Biochemist: The target is an SRPBCC family protein from Pseudonocardia.

Target sequence: MDEASVTIAAAPDKVWATVTDITNMGKWSPSNTGGKWTKGASGPAPGAHFAAWNKKGVARWVTHCEVIECEEPSKFAFQVAENHMQWGWKIAATDDGGTELTQWRHRTAMPALPIRMFVKMLWGGIDQLDANMVDGMRDTLNAIKRDLEATPASA

Starting minibinder: HHHHEKRKLKIQFLKFLIEFLTEKIEEEGPSPKKVKALTAAKTALQLYESGNDKKGKKMAKKVLKLLGDAYDGTNDIEVEFLIDFFKSLVEDD

Predicted complex (target, then binder):
């Protein structure tokens, strides 16, 4: 399991709205260009499905996700069908009215051969993918921090 | 410059696809659809390796159709992922 955290001068409810809006993850995620709730879902809820659009260099692909934790405003997590990755958020209030935001990732099983070859093509292998994603988690957290700390409460 | 990167990815993907289909044919037996997809993949690989991106693209679209036909109704998430990924490399120009 990989994990990273940042402190944000914004209320937990604002952080929740940002990290659960899978349609706008491209604003702060280096690897995502958008997403859409699917299978009748319209927002974050236990068992809700969404499609995520992904990029790396010139490569584009779609992954299919299912929400596995949704405890507003403190926990949001989903599982990716194609590669058995889980991604999650922990949101904890700080004493000054801000938030400690944690992003975590966990692989529940080794991906099948076609997915491992895809990973080898784009990152050089599973270990290299994981190192790249850990670096990207800090960039993601910092981008969310900058966005929320610059945004008025009425935005 | 991005065209050269996409050509490299298409070549790598086609080499993998040829190995994947060869193993599937050995495990499950040949079918006309799998054999046609394998043959088209080998032809597409040769075209891209020779720098013939125009004919390579035409053959790669045939690979996509043949894979779709061979796996229609199977709900194989791995093959669906392969089709979607390769489509993005071929048709995203």
């Amino acid at each position: 399991m990989d994990e990273a955290s940042v402190t944000i001068a914004a209320a937990p409810d604002k952080v929740w709205a940002t990290v659960t809006d899978i349609t706008n993850m491209g604003k702060w995620s280096p690897s995502n260009t958008g997403g859409k709730w699917t299978k009748g879902a319209s927002g974050p809820a236990p068992g809700a499905h969404f499609a995520a659009w992904n990029k790396k260099g010139v490569a584009r692909w779609v992954t299919h996700c299912e929400v596995i934790e949704c405890e507003e405003p403190s926990k949001f997590a989903f599982q990716v069908a194609e590669n058995h990755m889980q991604w999650g958020w922990k949101i904890a209030a700080t004493d000054d009215g801000g938030t400690e935001l944690t992003q975590w990732r966990h692989r529940t099983a080794m991906p099948a051969l076609p997915i491992r070859m895809f990973v080898k093509m784009l990152w050089g292998g599973i270990d290299q993918l994981d190192a790249n994603m850990v670096d990207g988690m800090r960039d993601t957290l910092n981008a969310i921090k900058r966005d929320l700390e610059a945004t008025p409460a009425s935005a | 410059h991005h065209h050269h990167e996409k050509r490299k990815l298409k070549i790598q993907f086609l080499k993998f696809l040829i190995e994947f289909l060869t193993e599937k044919i050995e495990e499950e037996g040949p079918s006309p659809k799998k054999v046609k997809a394998l043959t088209a993949a080998k032809t597409a690989l040769q075209l891209y390796e020779s720098g013939n991106d125009k004919k390579g693209k035409k053959m790669a679209k045939k690979v996509l159709k043949l894979l779709g036909d061979a796996y229609d109704g199977t709900n194989d998430i791995e093959v669906e992922f392969l089709i979607d990924f390769f489509k993005s490399l071929v048709e995203d120009d």

Structural biologist: The structures are computed, so every effect on binding is a prediction rather than a measurement.

Biochemist: Up, down or flat: predicted binding after Leu9Val, Leu82Trp and Ser88Gln in the binder?

Structural biologist: Far down. Trp82 adds a backbone hydrogen bond to target Pro114 and reaches Met117. But the shorter Val9 loses target Leu122, and Gln88 drops serine's hydrogen bond to the target's Arg60 backbone. The replacements' separate effects are unknown.

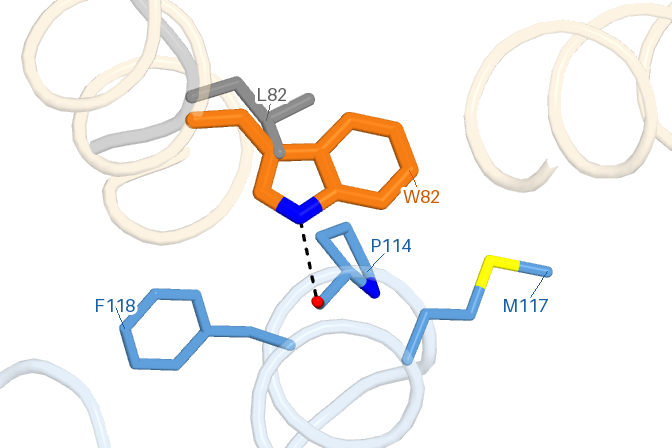
Leu82Trp near target Pro114 and Met117, with the old side chain gray, the new orange and target residues blue. In every panel, a dashed line is a polar contact in that particular model; the description keeps to bonds found in a majority of the models.

Biochemist: Does Phe85His compromise predicted binding relative to the running best?

Structural biologist: Yes, severely. Phe85, on the binder's fourth helix, lies against target Ala59, Phe118 and Met121. With histidine, the binder cannot be placed reliably. That nonpolar patch probably suits a smaller, polar ring poorly.

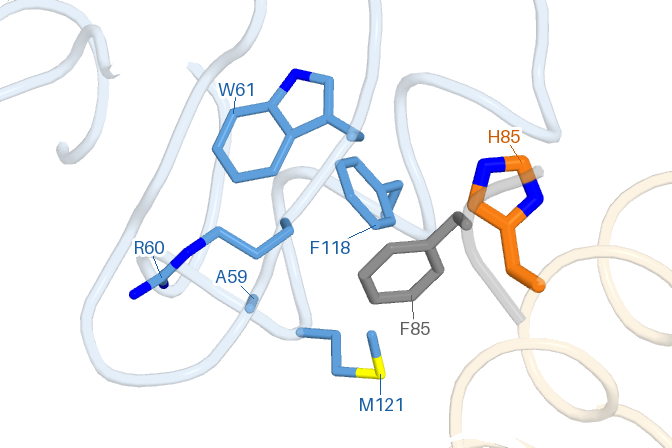
Phe85His near target Ala59, Phe118 and Met121.

Biochemist: With Lys6Glu, Phe16Leu and Ile77Leu, would you expect a stronger or weaker binder?

Structural biologist: Much weaker. Glu6 only grazes target Val58, where lysine rested. Leu16 keeps target Met117 but loses Pro114, and Leu77 keeps target Ala81 but loses Glu82. The thinner packing may add up.

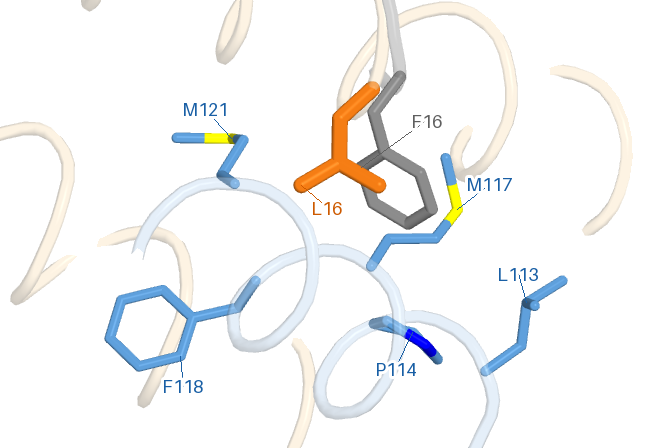
Phe16Leu near target Pro114 and Met117.

Biochemist: Is modelled binding up, down or flat after Phe16Glu?

Structural biologist: Up, making this the running best. On the binder's first helix, Glu16 gives up target Pro114, keeps Met117 and forms a salt bridge with Lys120. Binder Phe20 also gains target Leu113 and Met117, though Ile77 loses target Glu82. Both charge pairing and repacking may help.

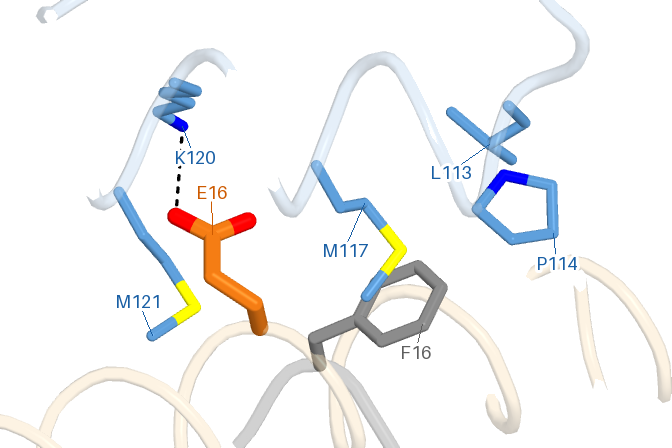
Phe16Glu near target Pro114, Met117 and Lys120.

Biochemist: Do Lys6Val, Gln12Met and Asp76Ser compromise predicted binding?

Structural biologist: No, they improve it and join the running best. Val6 and Met12 keep their predecessors' partners, target Val58 and Met121, plausibly offering a better nonpolar match. Binder loop position 76 has no lasting contact either way. Binder Glu19 also gains a salt bridge to target Lys120. The credit can't be divided.

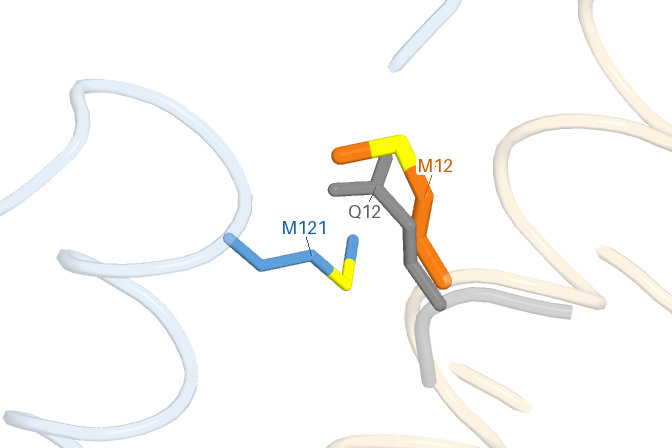
Gln12Met beside target Met121.

Biochemist: Would Met12Ala, Phe20Leu and Lys34Arg make a stronger or weaker binder in the models?

Structural biologist: Neither; it is comparable, and the running best stays. Ala12 hardly reaches target Met121, while Leu20 loses target Pro114 but retains Leu113 and Met117. Binder position 34 stays off the interface. Neither Met12 nor the ring at 20 seems indispensable.

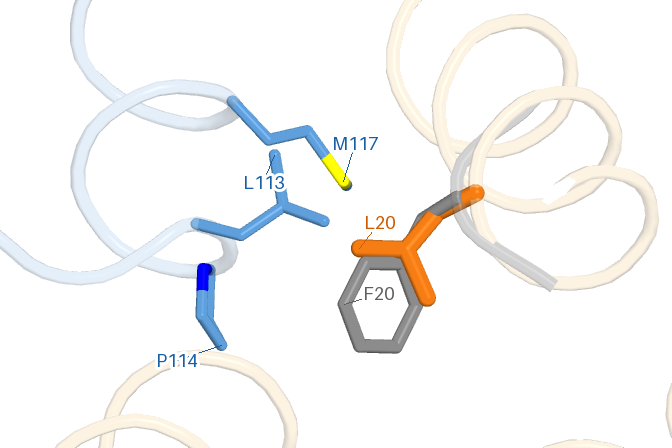
Phe20Leu near target Leu113, Pro114 and Met117.

Biochemist: Up, down or flat for predicted binding with Leu9Asn, Glu78Asp and Phe81Leu?

Structural biologist: Sharply down, with no dependable placement. In the running best, binder Leu9 meets target Ala59, Glu78 meets target Ala112, Pro114 and Ile115, and Phe81 meets target Trp61, Glu82, Ile115 and Phe118. Making the first polar and shrinking the others may remove too much packing.

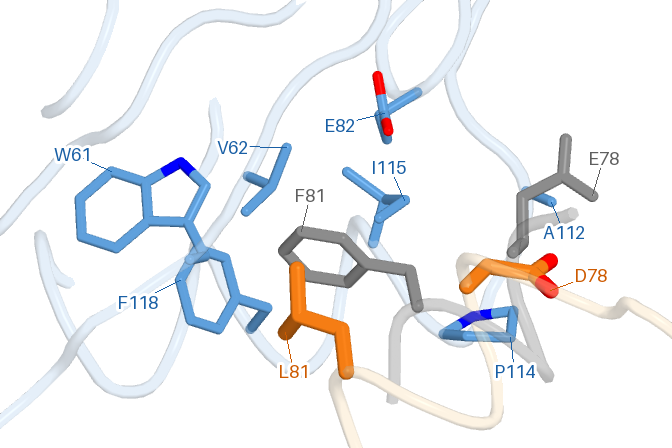
Phe81Leu and Glu78Asp near target Trp61, Pro114, Ile115 and Phe118.

Biochemist: Do Glu16Val, Lys24Glu and Phe85Ile compromise modelled binding?

Structural biologist: Yes, heavily. Val16 retains only target Met117, and the salt bridges from binder positions 16 and 19 to target Lys120 vanish. Ile85 keeps target Phe118 but trades Ala59 and Met121 for Trp61. Position 24 has no steady partner, so the other replacements are likelier causes.

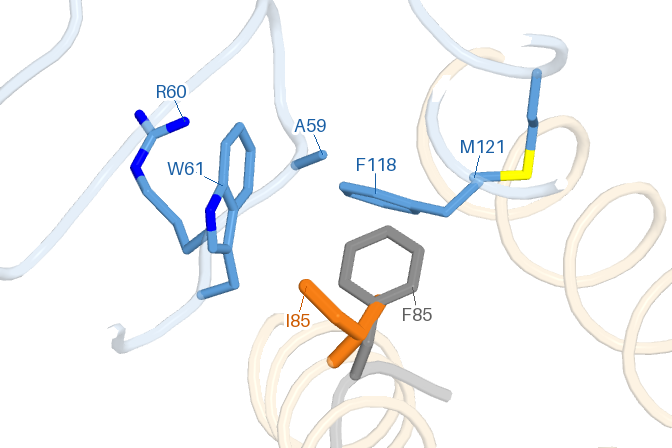
Phe85Ile near target Ala59, Trp61, Phe118 and Met121.

Biochemist: If Glu5Lys, Phe81Glu and Leu82Trp were made, would you predict a stronger or weaker binder?

Structural biologist: Far weaker, and its position on the target is uncertain. Binder Glu5 had touched target Val58, and Leu82 target Pro114 and Met117. I suspect Glu81 most, since it would put a negative charge among nonpolar residues and beside the target's Glu82.

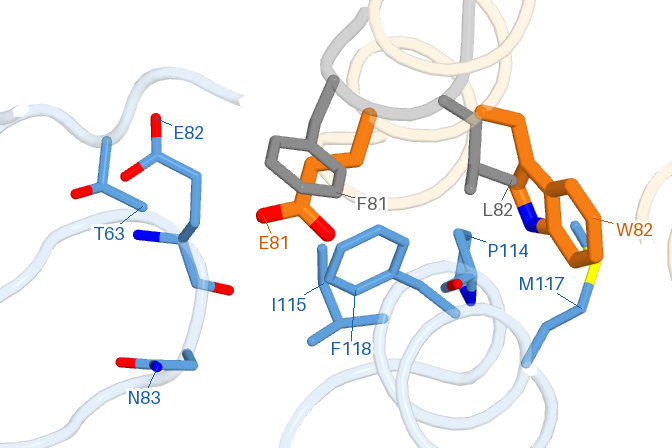
Phe81Glu and Leu82Trp, laid onto the earlier design's pose, near target Glu82, Pro114, Ile115 and Phe118.

Biochemist: Does predicted binding go up, down or stay flat after Glu16Leu, Glu23Ala and Glu78Asp?

Structural biologist: Down. Leu16 gains target Met121, but binder positions 16 and 19 both lose their salt bridges to target Lys120, which may explain the drop. Ala23 gives up a faint touch on target Leu113, while Asp78 keeps all of glutamate's partners.

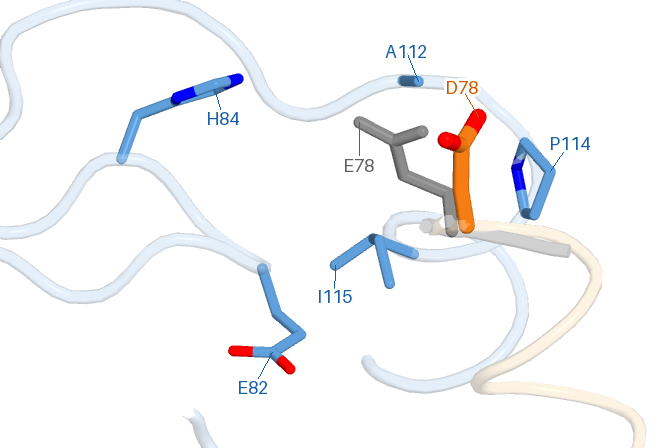
Glu78Asp near target Ala112, Pro114 and Ile115.

Biochemist: Do Val79Ile, Glu80Lys and Leu82Phe compromise the running best's predicted binding?

Structural biologist: No, this mutant improves on it and takes its place. Phe82 meets target Pro114 and Met117 as leucine did, perhaps covering them more fully. Position 79 still just brushes target Pro114, and 80 has no steady contact. Binder Glu16 gains target Met121, and Glu19 trades its salt bridge for contact with target Met117. No replacement can be singled out.

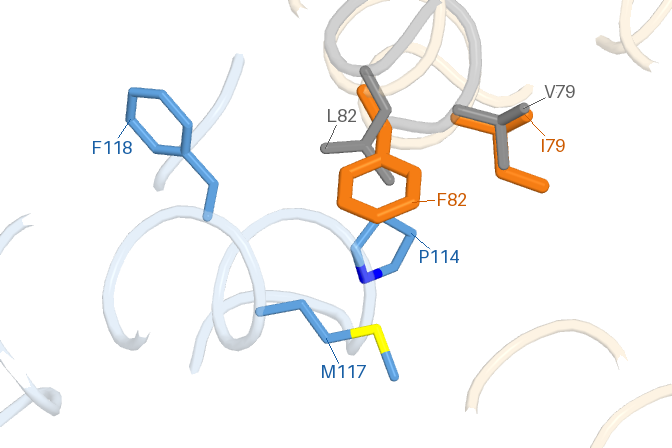
Leu82Phe and Val79Ile near target Pro114 and Met117.

Biochemist: Would you expect a stronger or weaker binder from Leu9Met, Phe81His and Phe82Ile?

Structural biologist: Weaker. Met9 adds target Val58 and Leu122, and His81 and Ile82 keep the same partners, although binder Glu16 and Glu19 lose their recent gains. Histidine's polarity and isoleucine's smaller surface may fit the same neighbours less well.

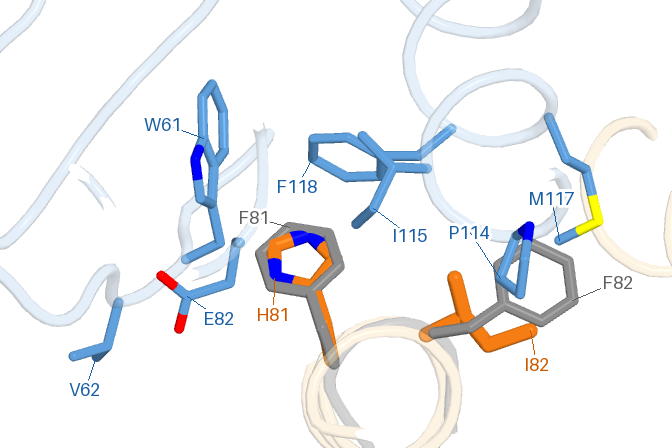
Phe81His and Phe82Ile near target Trp61, Pro114, Met117 and Phe118.

Biochemist: Up, down or flat: modelled binding after Glu5Lys, Glu16Pro and Glu23Arg?

Structural biologist: Far down. Lys5 keeps target Val58 and Arg23 settles against target Leu113, but Pro16 loses target Met121 and the Lys120 salt bridge. Proline also lacks the backbone NH a helix needs, so it may distort the binder's first helix.

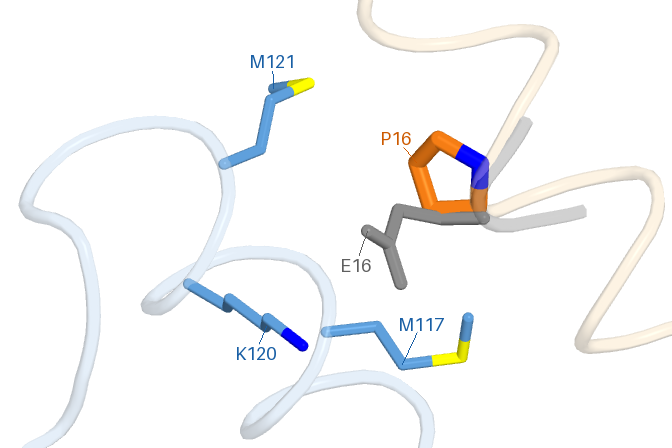
Glu16Pro near target Met117, Lys120 and Met121.

Biochemist: Does Glu16Phe compromise predicted binding?

Structural biologist: No, it roughly matches the running best, which keeps Glu16. Phenylalanine forms no salt bridge but now spans the same target residues, Met117, Lys120 and Met121, and binder Phe85 regains target Met121. Packing apparently compensates here, so glutamate's earlier advantage seems to depend on the surrounding sequence.

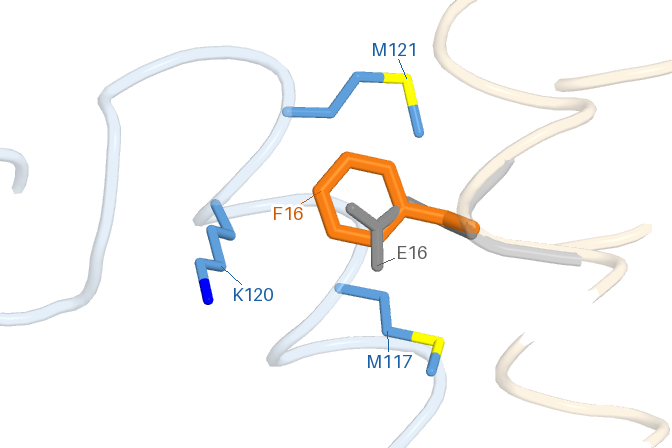
Glu16Phe near target Met117, Lys120 and Met121.

Biochemist: With Met12Ile, Glu23Met and Phe85Ser, is the modelled binder stronger or weaker?

Structural biologist: Much weaker. Ile12 keeps target Met121 and Met23 leans on target Leu113, but Ser85 loses target Ala59, retaining only Phe118. Binder Glu16, Glu19 and Phe20 also shed contacts. Small, polar serine probably leaves the ring's space underfilled.

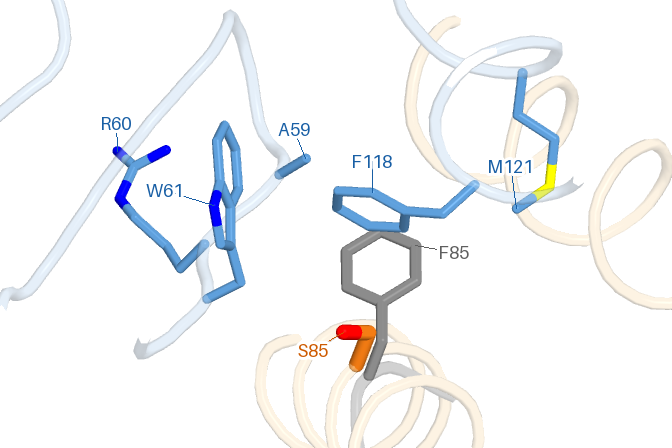
Phe85Ser near target Ala59 and Phe118.

Biochemist: Is predicted binding up, down or flat with Leu9Tyr, Phe13Trp and Glu78Leu?

Structural biologist: Steeply down, with no trustworthy arrangement of the complex. Larger rings at binder positions 9 and 13 might crowd their former partners, target Ala59 and Met121, while Leu78 removes a charge beside target Ala112, Pro114 and Ile115. The cause remains unresolved.

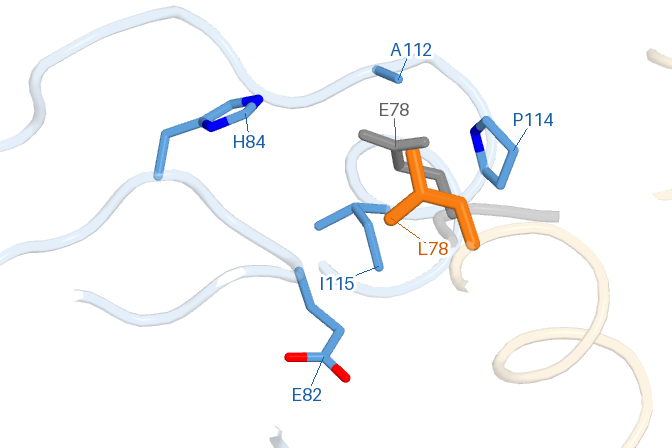
Glu78Leu near target Ala112, Pro114 and Ile115.

Biochemist: Do Ile77Met, Glu78Asp and Phe81Ile compromise predicted binding?

Structural biologist: Yes, greatly; the binder has no convincing placement. Its Ile77 had rested on target Ala81 and Glu82. Asp78 kept its contacts in an earlier mutant, so I suspect the loss of binder Phe81's ring between target Trp61 and Phe118, though Met77 may contribute.

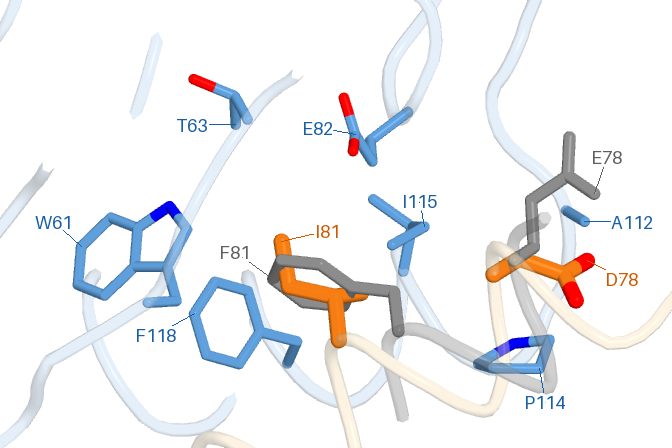
Phe81Ile and Glu78Asp near target Trp61, Pro114, Ile115 and Phe118.

Biochemist: Which design is best overall?

Structural biologist: The one carrying Lys6Val, Gln12Met, Phe16Glu, Asp76Ser, Val79Ile, Glu80Lys and Leu82Phe. It is predicted to bind far better than the start, with a confidently modelled interface.

Its sequence: HHHHEVRKLKIMFLKELIEFLTEKIEEEGPSPKKVKALTAAKTALQLYESGNDKKGKKMAKKVLKLLGDAYDGTNSIEIKFFIDFFKSLVEDD

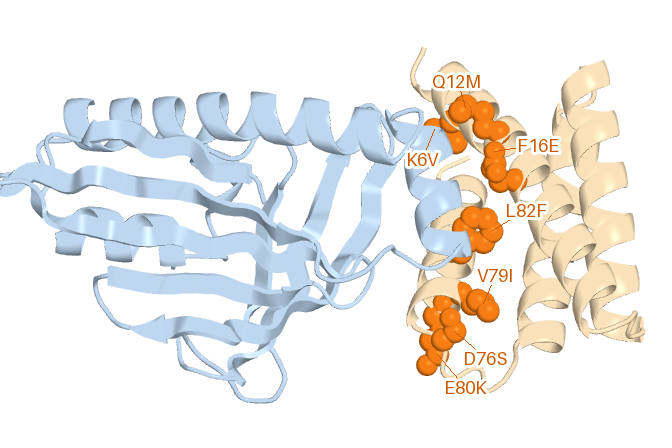
The final complex, with the target pale blue, the binder pale orange and side chains that differ from the start as orange spheres.

Biochemist: What does this target want from a binder?

Structural biologist: The predictions favor a largely nonpolar face built from the binder's first and fourth helices. They favor phenylalanine at 81, against target Trp61, Ile115 and Phe118, and at 85, against target Ala59 and Phe118. Every mutant replacing either fares worse, though only Phe85His is tested alone. Phenylalanine at 82 appears to suit target Pro114 and Met117.

At binder position 16, they favor a side chain that reaches target Lys120 as well as Met117: glutamate or, in the final background, phenylalanine. The best design also has nonpolar residues at 6, 9, 12, 13 and 20, with 12 and 20 apparently tolerating smaller ones. Its Ile77 and Glu78 are worth keeping, although neither is tested separately.

The predictions argue against polar or smaller side chains at binder positions 81 and 85, against leucine, valine or proline at 16, and tentatively against bulkier rings at 9 and 13.